# Designing an antibody Fv against a CENP-V/GFA domain protein

The target was a CENP-V/GFA domain-containing protein from leotiomyceta: MEGTCLCGAVTVTINDSELFSRPRGHLCHCLNCRKTASSAFGSNLAIESEKVTIKGAENMNVYADYDTTSGKCVRRHFCKTCGNPIQSIAEAYPGKTILKMGIFEKVMTPEWESFVKDRHPWISGLEGAVQFKAESGGEKV

Starting Fv, with VH and VL each numbered sequentially: VH: EVQLLESGGGLVQPGGSLRLSCAASGLTFSESDMTWVRQAPGKGLEWVSGIESYEGLTYYADSVKGRFTISRDNSKNTLYLQMNSLRAEDTAVYYCAKDDHDKGYFDYWGQGTLVTVSS VL: DIQMTQSPSSLSASVGDRVTITCRSSQGVRKGVAWYQQKPEKAPQSLIYAADKLPSGVPSRFSGSGSGTDFTLTISNLQPEDFATYYCQQRARYPETFGGGTKVEIK

All structures and binding effects described here came from computation rather than experiment.

## Round 1

Four VL changes were combined: G28→N, V29→P, A50→K and R93→Y. The old residues made only glancing contacts, G28 and V29 with target Y63, A50 with target Y66 and R93 with target V62. The variant came out behind the starting design in the prediction and was dropped. It could not be placed reliably on the target. Proline may have distorted CDR-L1, but no single change could be blamed.

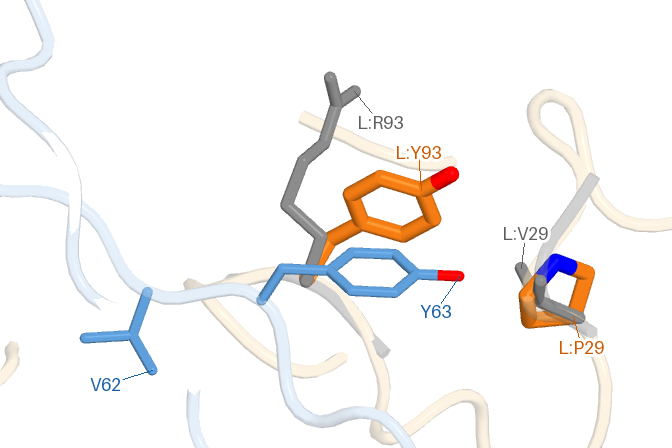
VL R93→Y and V29→P near target V62 and Y63, with old side chains in gray, new ones in orange and target residues in blue. Throughout, dashed lines are the polar contacts of just the one model drawn; the text counts only contacts that most of the models share.

## Round 2

VH Y54→D replaced a CDR-H2 tyrosine that brushed target S49 and Q87. Predicted binding was essentially unchanged, and the starting sequence remained the working design. The aspartate found no stable partner, suggesting that the ring had contributed little at this stage.

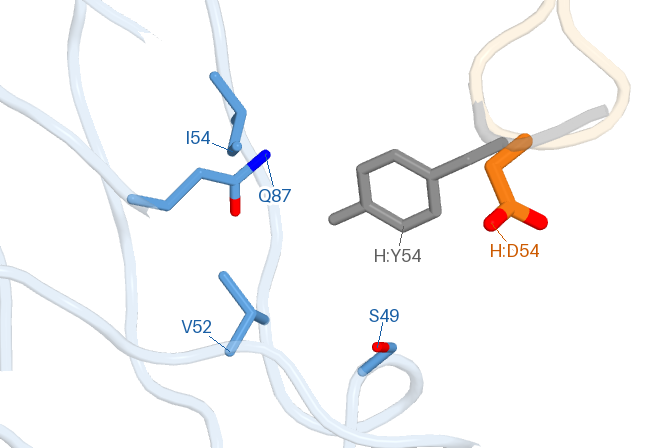
VH Y54→D with target S49, V52, I54 and Q87.

## Round 3

VH E55→D and L57→Y were made with VL A50→G and Y94→I. VH E55 had no lasting contact, and VH L57 rested against target A57. VL A50 grazed target Y66, while VL Y94 hydrogen-bonded to target R75.

Predicted affinity decreased sharply, and the set was discarded. No dependable binding geometry emerged, so the cause remained unresolved.

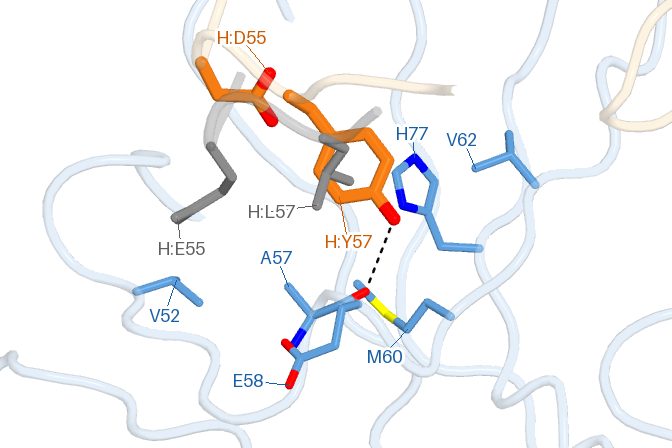
VH L57→Y and E55→D with target V52, A57, E58, M60, V62 and H77.

## Round 4

VL G28→F put an aromatic ring on a CDR-L1 position that had only skimmed target Y63. This variant fell far behind in the prediction and was not kept. Its placement on the target was uncertain. Glycine permits backbone angles that other residues disfavor, so the loop may have needed it here, which would also fit round 1.

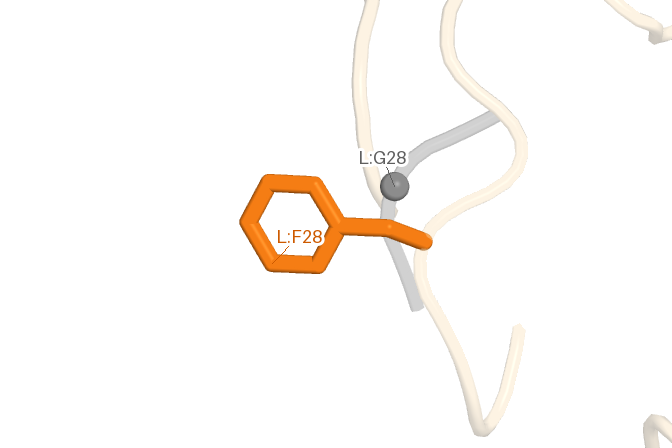
VL G28→F, with no target residue near enough to draw.

## Round 5

The changes were VL V29→I, R30→K, D52→K and R91→I. R30 had formed salt bridges with target D65 and D67, hydrogen-bonded to target N32 and the D67 backbone, and lain against target Y63, close to the like-charged target K35. V29 lightly touched target Y63, R91 leaned on target Y66, and D52 had no stable partner.

Predicted binding was greatly reduced, leaving the working design as it was. Without a trustworthy model of the complex, the four effects could not be separated.

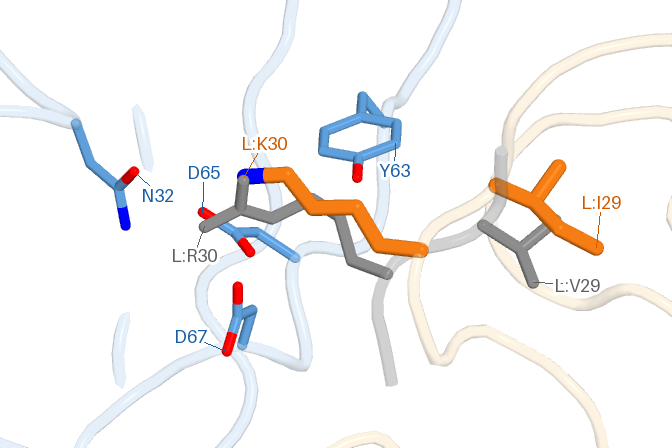
VL R30→K and V29→I with target N32, Y63, D65 and D67.

## Round 6

VH E55→Q was paired with VL R93→L. The glutamate had made no persistent contact, and the arginine had just reached target V62. Predicted affinity increased, and this became the working design.

VH Q55 hydrogen-bonded to target Q87, and VL L93 settled against target N61, Y63 and F78. VL Y94 gained a backbone hydrogen bond to target N61 and VH Y54 met target G95, although VH L57 left target A57 and VH K65 approached the like-charged target K80. A neutral amide beside glutamine and a leucine beside aromatic rings both plausibly helped, but neither was tested alone.

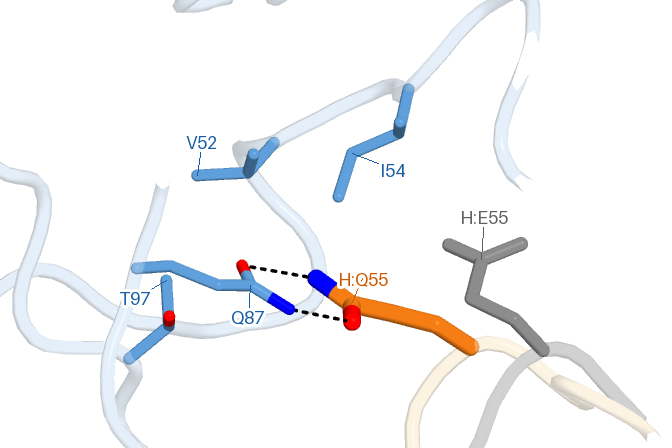
VH E55→Q with target V52, I54, Q87 and T97.

## Round 7

VL Y94→M replaced a CDR-L3 residue that touched target V62 and hydrogen-bonded to target R75 and, through backbone, N61. The prediction put the variant about level with the working design, and tyrosine stayed. Methionine preserved only the N61 bond, and VL R30 stopped packing against target D65. The backbone bond may therefore have mattered more than the ring.

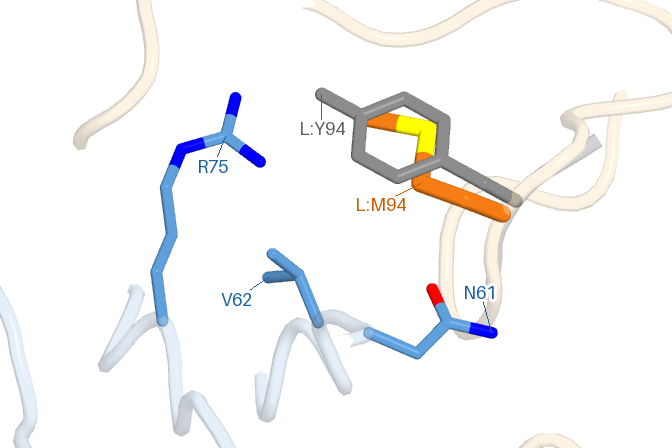
VL Y94→M with target N61, V62 and R75.

## Round 8

VH Q55→L was combined with VL V29→I, R30→K and R91→L. VH Q55 had bonded to target Q87. In VL, V29 grazed target Y63, R30 held its network around target D65 and D67, and R91 lay on target Y66. Predicted binding was reduced, and the changes were set aside.

VH L55 exchanged the hydrogen bond for contact with target I54. VL I29 still grazed target Y63, and VL K30 kept a salt bridge to target D65 and contact with D67. VL L91 made a backbone hydrogen bond to target Y66, from which VL A50 withdrew. Losing the Q87 bond was one possible cost among several.

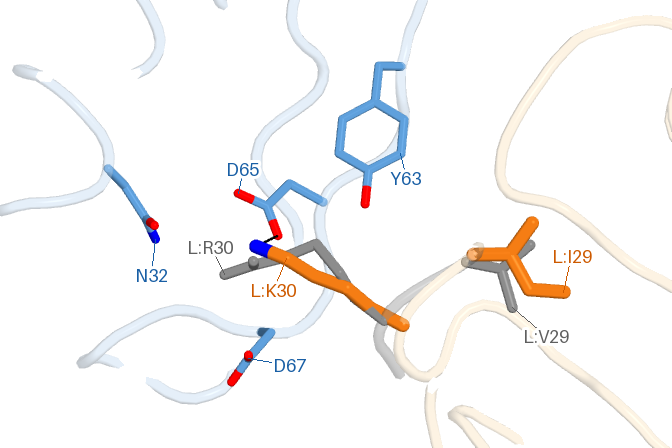
VL R30→K and V29→I beside target N32, Y63, D65 and D67.

## Round 9

VL R30→K was made alone, replacing the arginine that engaged target N32, Y63, D65 and D67 near K35. It came out ahead in the prediction and was carried forward.

Lysine retained only its packing and salt bridge with target D67, and VL A50 lost contact with target Y66. This thinner set of contacts did not explain the gain, though repulsion from target K35 may have eased. The result suggested that the setbacks in rounds 5 and 8 involved the accompanying changes.

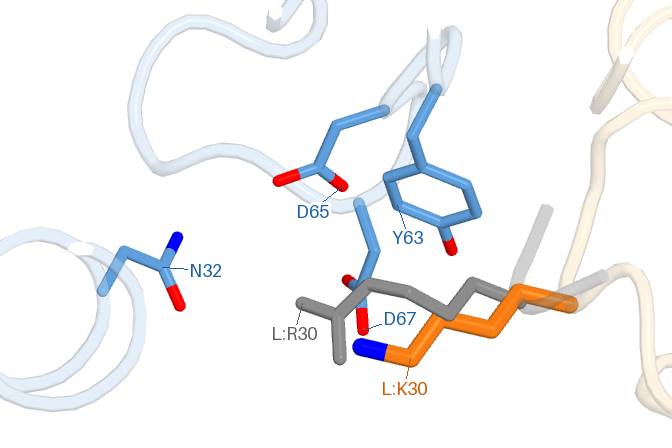
The single change VL R30→K with target N32, Y63, D65 and D67.

## Round 10

VH D33→W altered a CDR-H1 residue with no consistent target contact. Predicted binding was improved, and tryptophan joined the working design.

The indole lay against target R75 and I89. In VH, Y54 gained contact with target S49, L57 with target I54, and Q55 with the target V52 backbone. Meanwhile, target R75 lost its salt bridge to VH E52 and a hydrogen bond to VH H101, and VL K30 packed less against target D67. A broad ring suits both an arginine's flat cationic group and a hydrophobic isoleucine, which probably outweighed these losses.

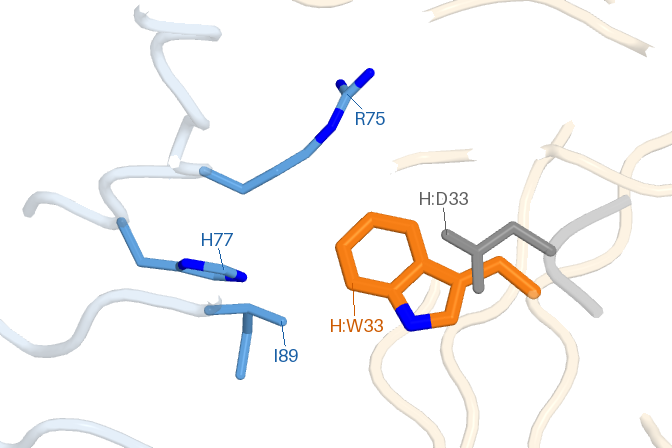
VH D33→W with target R75, H77 and I89.

## Round 11

VH E52→D and G104→S were tried together. E52 had touched and hydrogen-bonded to target H77, while G104 lay at the fringe of target Y66 and R75. Predicted affinity decreased, so neither was retained.

S104 hydrogen-bonded to target Y66 and R75 and touched C73, but the shorter D52 no longer reached H77. VH Y54 gained contacts with target I89 and G95, whereas VH Q55 lost target V52, VH L57 lost target I54, and VL E96 lost a salt bridge to target R75. Either shortening the acid or crowding CDR-H3 could have been responsible.

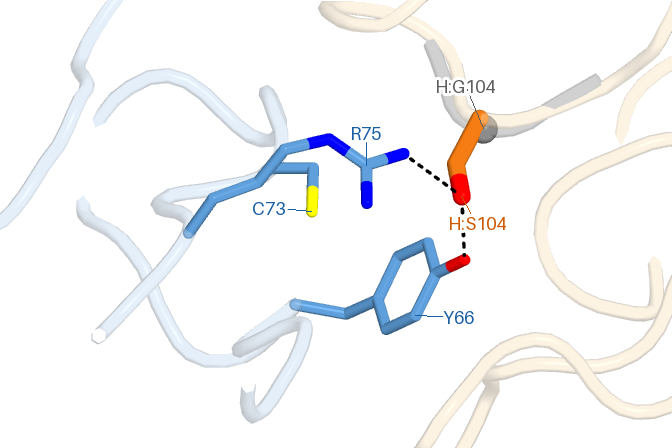
VH G104→S with target Y66, C73 and R75.

## Round 12

VH H101→W enlarged a CDR-H3 residue that had rested on target R75 and made a backbone hydrogen bond with it. The variant came out behind in the prediction, and histidine was kept.

Tryptophan spread across target R75, I89, A90 and E91, with a backbone hydrogen bond to Y66. VH Y59 bonded to target H77, and VL K30 and K31 met target D67. However, VH Q55 lost target V52, VH K103 lost target K72, and VL A50 lost target Y66. The larger ring may have fitted only by shifting neighboring loops.

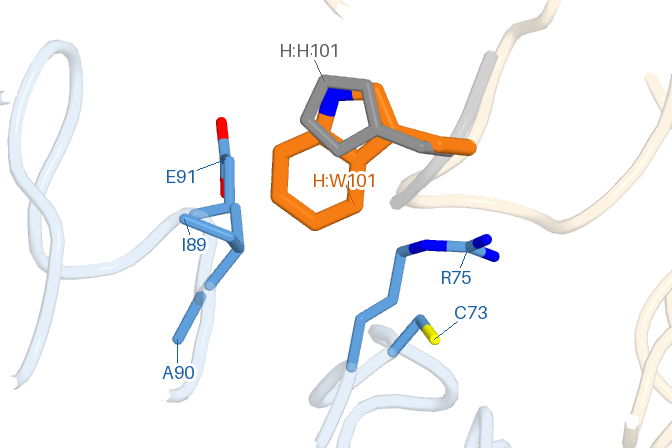
VH H101→W with target C73, R75, I89, A90 and E91.

## Round 13

VH E31→S, H101→W and Y105→R were combined with VL R91→G. VH E31 and Y105 had no regular partners, VH H101 lay on target R75, and VL R91 now held its positive charge near that same arginine. Predicted affinity increased, and all four entered the working design.

This time VH W101 packed against target A64, C73 and R75, again with a backbone bond to Y66. VH S31 stayed clear of the target, VH R105 grazed target Y66, and VL G91 grazed target A64. VH D102 gained contact with target K72 and rearranged its bond to the C73 backbone, while VH Q55 and L57 lost target V52 and I54, respectively. Removing VL R91 may have relieved repulsion and made room for tryptophan, though no variant isolated that effect.

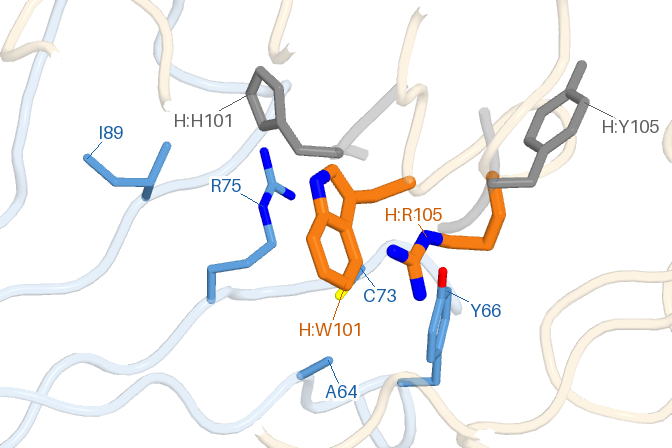
VH H101→W and Y105→R with target A64, Y66, C73, R75 and I89.

## Round 14

The changes were VL K53→R and L93→I. K53 had lightly touched target G71, and L93 sat against target Y63 and F78. Predicted binding was about the same, and neither was adopted. R53 hydrogen-bonded to the target G71 backbone, while I93 kept both aromatic contacts and added target N61. That patch seemed to accept either branched hydrophobic residue.

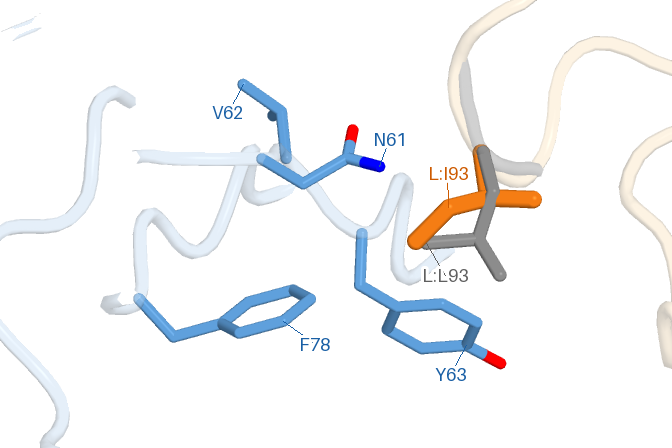
VL L93→I with target N61, V62, Y63 and F78.

## The best design

The round 13 design was the best overall and came out far ahead of the start in the prediction, with a confidently modelled interface. It carried VH E31→S, D33→W, E55→Q, H101→W and Y105→R, plus VL R30→K, R91→G and R93→L.

Final sequence: VH: EVQLLESGGGLVQPGGSLRLSCAASGLTFSSSWMTWVRQAPGKGLEWVSGIESYQGLTYYADSVKGRFTISRDNSKNTLYLQMNSLRAEDTAVYYCAKDDWDKGRFDYWGQGTLVTVSS VL: DIQMTQSPSSLSASVGDRVTITCRSSQGVKKGVAWYQQKPEKAPQSLIYAADKLPSGVPSRFSGSGSGTDFTLTISNLQPEDFATYYCQQGALYPETFGGGTKVEIK

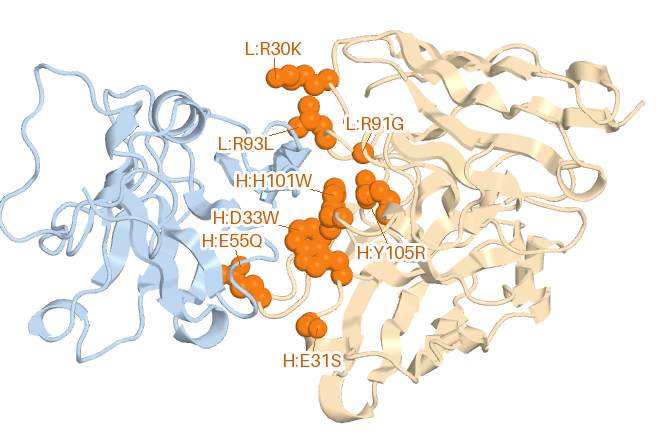
The final complex, with the target in pale blue, the binder in pale orange and side chains that differ from the start as orange spheres.

## What the predictions favored

The predictions favored aromatic cover over target R75. Tryptophan at VH 33, which also reached target I89, helped alone, whereas tryptophan at VH 101 helped only with companion changes that included a glycine at VL 91. Lysine was preferred to arginine at VL 30, opposite target D67, and leucine or isoleucine at VL 93 suited target Y63 and F78.

The favored design also used VH E52 to reach target H77 and a neutral amide at VH 55 for target Q87. Backbone hydrogen bonds tied VL A92 to target A64, VL Y94 to target N61 and VH W101 to target Y66.

The clearest things to avoid were a bulky replacement for VL G28 and tryptophan at VH 101 on its own. Shortening VH E52 and placing a positive VL 91 beside target R75 were also suspect, though only on evidence from combined changes. Extra contacts alone did not ensure better predicted binding.